# Minibinder variants against Marichromatium orotate phosphoribosyltransferase

The binder covers a stretch of beta strands on Marichromatium orotate phosphoribosyltransferase, along with neighboring helical segments and the loop near the target's C-terminus. This surface mixes nonpolar side chains with polar and charged ones.

Target sequence: MFRLRALLLPLGVALAISAPVGAETATSADGYQIHYNAIPTATLNPEIASEFKILRSKRRGMLNVGVRGPSEQGMGAPTRARVEVEALTPPSTEATRVPMREITIPERGTVHYVGEFPIEEEQLMVFRIAVTPEGSDQTTKVELEQQFFTED

Starting minibinder, 63 residues: MKLTFEPPPLLMISPKGRELYIFTVRNSKGRKVNLPSLKDEDGTFDLFKGTDFQKKLFEKLAQ

All structures here are computed, so every effect on binding is a prediction and not a measurement. Each design applies one or more swaps to the template, meaning the best binder so far.

## F48→Y

If F48→Y is tested, it should come out level with the template in predicted binding. In a binder loop, F48 has no lasting contact with the target, while tyrosine rests against target M1. That contact brings no evident benefit, and F48 stays.

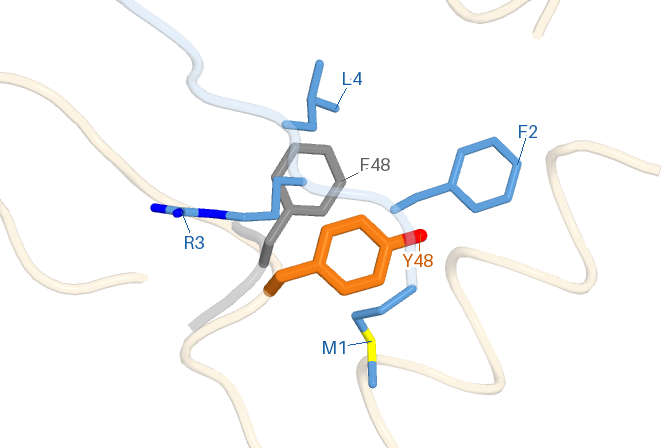
F48→Y, with the old side chain in gray, the new one in orange, and target M1, F2, R3 and L4 in blue. Dashes in these pictures mark polar contacts in a single prediction; a bond that most other predictions lack is treated as absent in the text.

## K16→R

Were the binder to take on K16→R, the expected result would be no real change in binding. Both side chains lie against target E51 from this loop position, and both are positive, which may make them interchangeable. The template keeps K16.

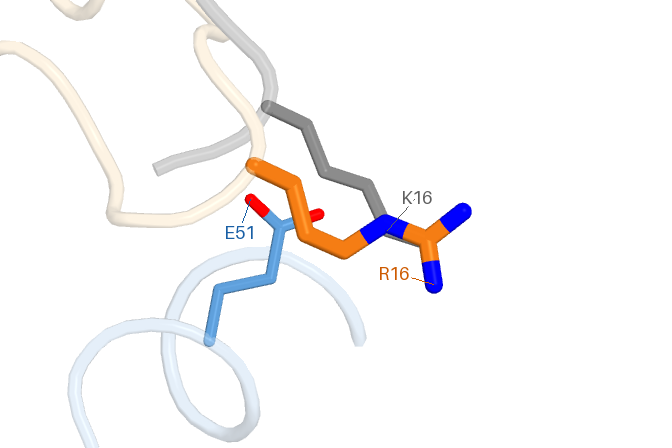
K16→R beside target E51.

## L10→Y

The L10→Y variant is predicted to bind more strongly than the template. On binder strand 2, leucine contacts target H35, N37 and N64. Tyrosine keeps these, reaches target G66, and hydrogen bonds to the G66 backbone and to target H112. The larger aromatic side chain plausibly covers this strand surface better. Y10 is carried forward.

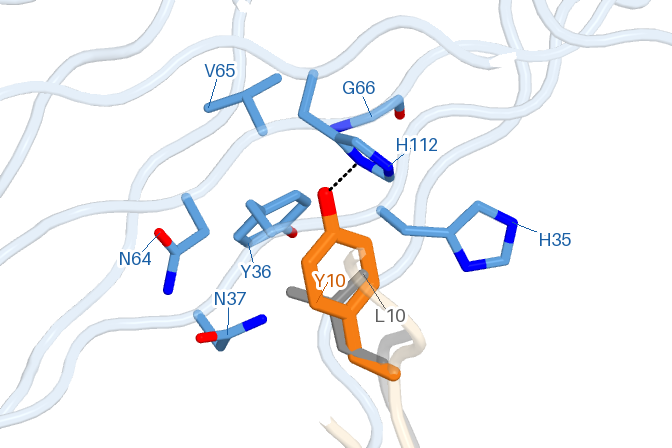
L10→Y among target H35, N37, N64, G66 and H112.

## T51→Y/Q54→T

If T51→Y/Q54→T is tested, its computed binding should roughly match the template's. Binder loop residue T51 gives up a hydrogen bond to the backbone of target A42, and Q54, in the binder's helix, loses a faint contact with target T43. Neither replacement settles against the target, so those contacts seem dispensable here. Neither swap is kept.

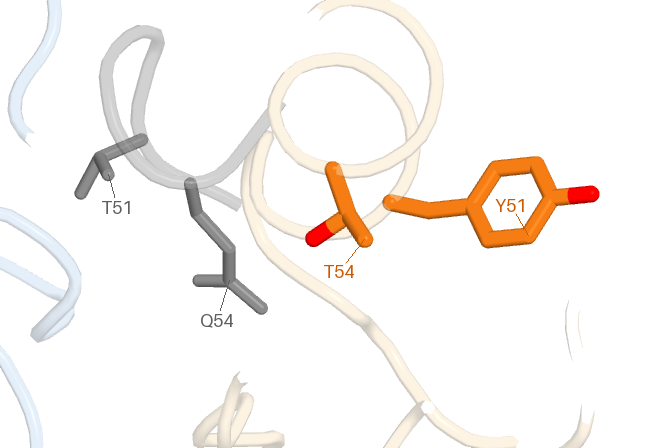
T51→Y/Q54→T, with the old binder laid onto the new pose and no target residue near enough to draw.

## P7→G

With P7→G, the predicted result is an improvement in binding. The binder's loop proline has no stable target contact in this template, and glycine only grazes target V21. Elsewhere, binder K32 gains packing against target E24, and binder P36 against target I39. A more flexible loop may allow that adjustment, though the local contacts do not explain the gain. G7 joins the template.

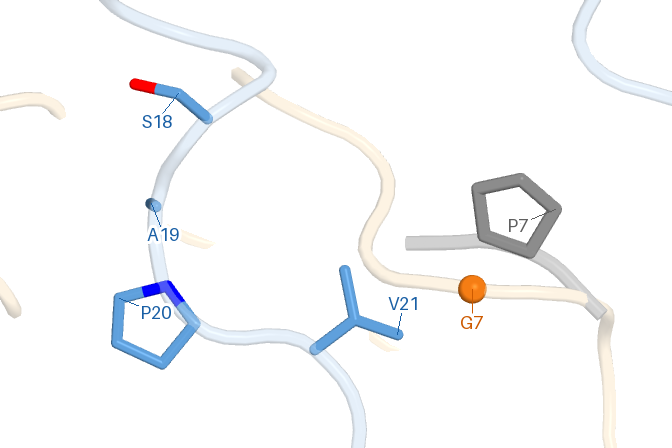
P7→G near target S18, A19, P20 and V21.

## F5→V/R31→E

The F5→V/R31→E variant is expected to show stronger binding than the template. On binder strand 1, F5 only brushes target L4, whereas valine sits against target L15 and forms a backbone-to-backbone hydrogen bond with target A16. On strand 4, binder R31 skims target Q147 and F149, and glutamate skims only F149. Valine's preference for strands could help, but the effects of the swaps cannot be separated. Both are carried forward.

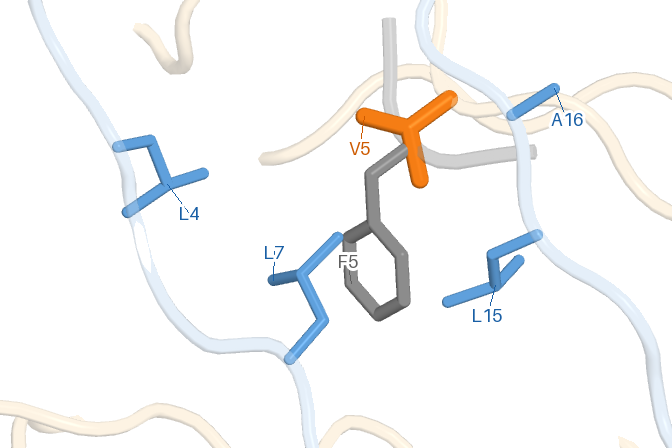
F5→V with target L4, L7, L15 and A16.

## N34→S

If N34→S is tested, it should fall behind the template in modeled binding. From binder strand 4, asparagine hydrogen bonds to target E24, Q146 and the backbone of A38. Serine makes only glancing contacts in the same area, probably because it is too short to bridge these partners. N34 stays.

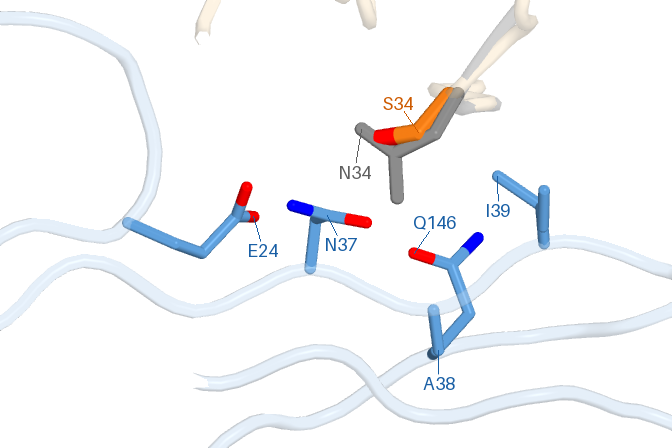
N34→S among target E24, N37, A38, I39 and Q146.

## I13→L

Were the binder to take on I13→L, the result would be a predicted loss of binding. Either strand 2 side chain contacts target I105, R108 and T110, but with leucine the backbone hydrogen bond to target H112 disappears. Binder Y10 also loses its hydrogen bonds to target G66 and H112. Beta-branched isoleucine may hold the strand in better alignment, and it is retained.

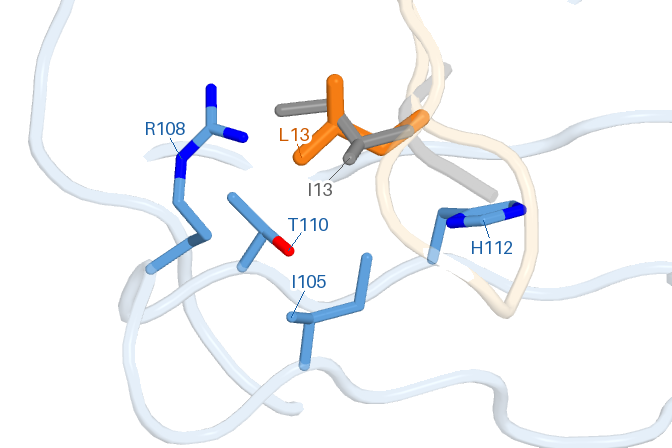
I13→L with target I105, R108, T110 and H112.

## E19→F

The E19→F variant is predicted to bind far more weakly than the template. On binder strand 3, E19 forms a salt bridge with target R108, which phenylalanine cannot do. The variant cannot be placed reliably on the target, so its contacts are unknown and the lost charge is only a likely cause. E19 stays.

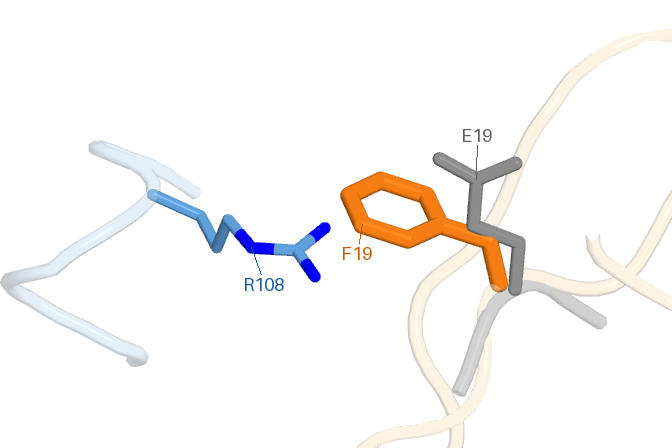
E19→F beside target R108, with the variant laid onto the earlier design's pose.

## F45→Y

If F45→Y is tested, it is expected to trail the template. In a binder loop, F45 leans on target L4. Tyrosine instead lies against target F2 and makes a backbone-to-backbone hydrogen bond with target R3. Farther off, binder T51 loses its hydrogen bond to the backbone of target T43. These mixed changes give no clear reason for the loss, and the swap is dropped.

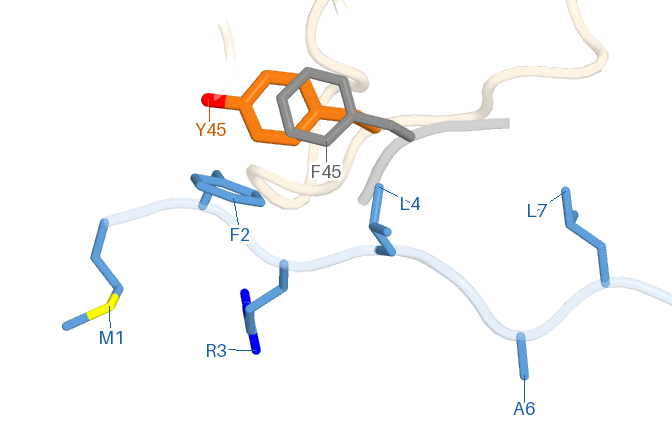
F45→Y near target M1, F2, R3, L4, A6 and L7.

## M12→F

With M12→F, the modeled result is a loss of binding. Methionine on binder strand 2 fits among target F52, N64 and H112. Phenylalanine adds target M62 and V114, but binder R18 loses its packing against target I48, and binder P36 against target L44. The rigid ring may gain local contact at the expense of the wider fit. M12 stays.

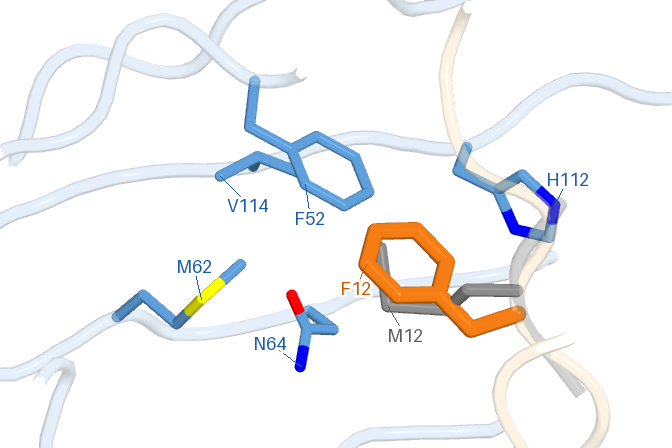
M12→F among target F52, M62, N64, H112 and V114.

## E19→Y

The E19→Y variant is expected to show far weaker binding than the template. Tyrosine still reaches target R108 from binder strand 3, but a hydrogen bond replaces the salt bridge. Together with the phenylalanine design, this suggests that the position needs a negative charge, tolerates aromatic bulk poorly, or both. The template keeps E19.

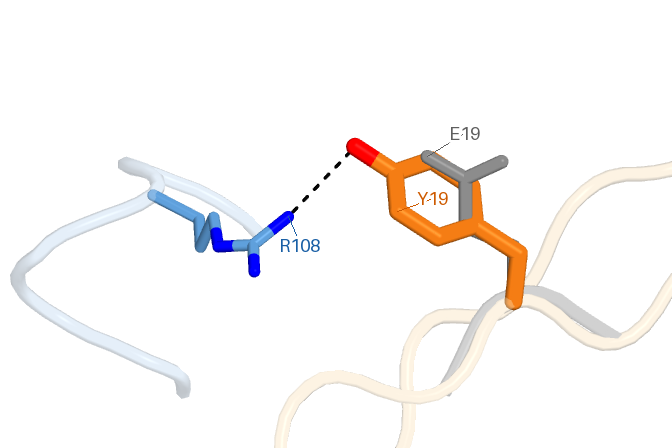
E19→Y beside target R108.

## Y10→T/F53→R

If Y10→T/F53→R is tested, it should come out far behind the template in predicted binding. Threonine on binder strand 2 loses tyrosine's hydrogen bonds and only skims target H35, N37 and N64. In the binder's helix, F53 nestles among target P40, A42, T43, K58 and T150. Arginine hydrogen bonds to the backbone of target T150 and E151, but leaves P40 and puts a positive charge near K58. Lost aromatic packing and charge repulsion could both contribute, and neither swap is kept.

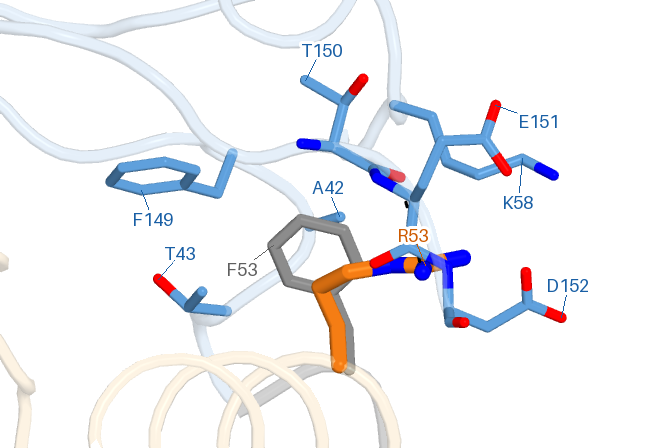
F53→R with target A42, T43, K58, T150 and E151.

## S14→N/P36→N

Were the binder to take on S14→N/P36→N, computed binding would be about unchanged. On binder strand 2, N14 loses serine's hydrogen bond to target E51 but stays against target F52. On strand 4, binder N36 trades proline's packing against target T43 and L44 for hydrogen bonds to T43. The gains and losses may cancel, and the template stands.

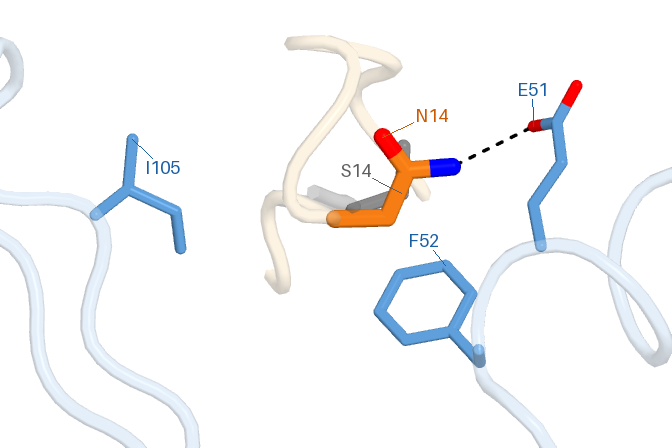
S14→N with target E51, F52 and I105.

## F58→L

The F58→L variant is predicted to show stronger binding than the template. In the binder's helix, F58 has no persistent target contact, and leucine only just reaches target L4. Elsewhere, binder K16 gains a backbone hydrogen bond to target E51 and binder P36 meets target I39, while binder Y10 lets go of target G66. The benefit may be indirect, through how the helix settles. L58 is carried forward.

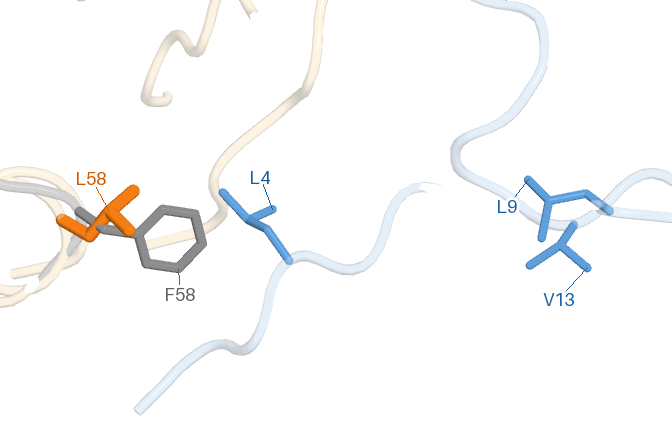
F58→L near target L4, L9 and V13.

## Y10→F

If Y10→F is tested, it is expected to finish level with the template. On binder strand 2, tyrosine contacts target H35 and hydrogen bonds to target H112. Phenylalanine lacks that bond but lies across target H35, N37, N64, V65, G66 and H112. The ring therefore seems to matter more than the hydroxyl. Y10 stays.

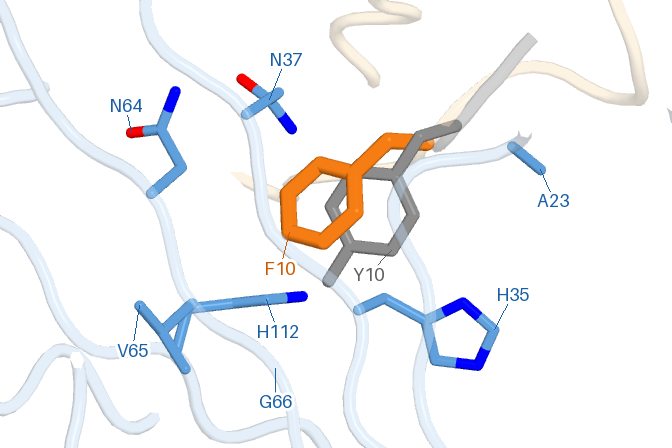
Y10→F among target H35, N37, N64, V65, G66 and H112.

## G43→T/T51→H

With G43→T/T51→H, the predicted result is a large loss of binding. Binder loop position 43 makes no lasting target contact as either residue. Binder T51, also in a loop, hydrogen bonds to the backbone of target A42 and contacts target T43 and N45, whereas histidine merely grazes target R56. The earlier design with Y51 loses the same bond without penalty, so removing a flexible glycine may also matter. Neither swap is tested alone, and both are dropped.

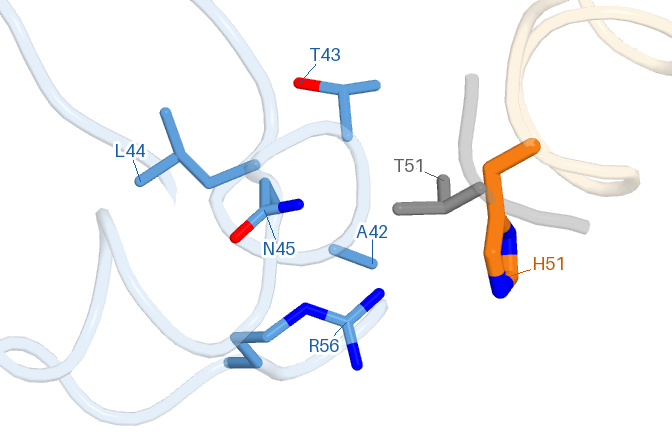
T51→H with target A42, T43, L44, N45 and R56.

## The final binder: F5→V/P7→G/L10→Y/R31→E/F58→L

The best design overall is predicted to bind far better than the starting binder, and its interface is modeled with confidence.

Final sequence: MKLTVEGPPYLMISPKGRELYIFTVRNSKGEKVNLPSLKDEDGTFDLFKGTDFQKKLLEKLAQ

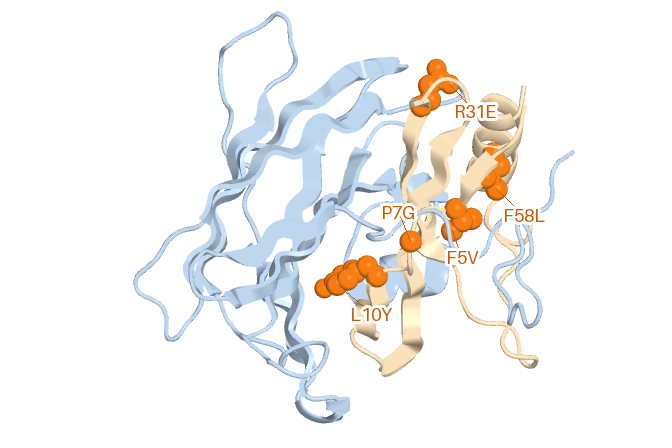
The final complex, with the target in pale blue, the binder in pale orange, and side chains that differ from the start as orange spheres.

## What this target wants from a binder

The predictions favor an interface built on binder strands 2 to 4. Strand 2 does best with an aromatic ring at position 10 against target H35, flexible methionine at 12 against target F52, and isoleucine at 13, whose backbone bonds to target H112. Strand 3 calls for glutamate at 19 opposite target R108. On strand 4, asparagine at 34 has the reach to link target A38 and Q146.

In the binder's helix, F53 covers the patch around target P40 and K58, although its contribution is never isolated. At the margins, the predictions favor binder G7, L58 and the combination of V5 with E31.

They disfavor aromatic residues at binder position 19 most clearly, and also phenylalanine at 12, leucine at 13, serine at 34 and tyrosine at 45. The pairs Y10→T/F53→R and G43→T/T51→H carry large predicted penalties. Added local contact is not enough to recommend a swap, so each is best judged by what happens across the whole interface.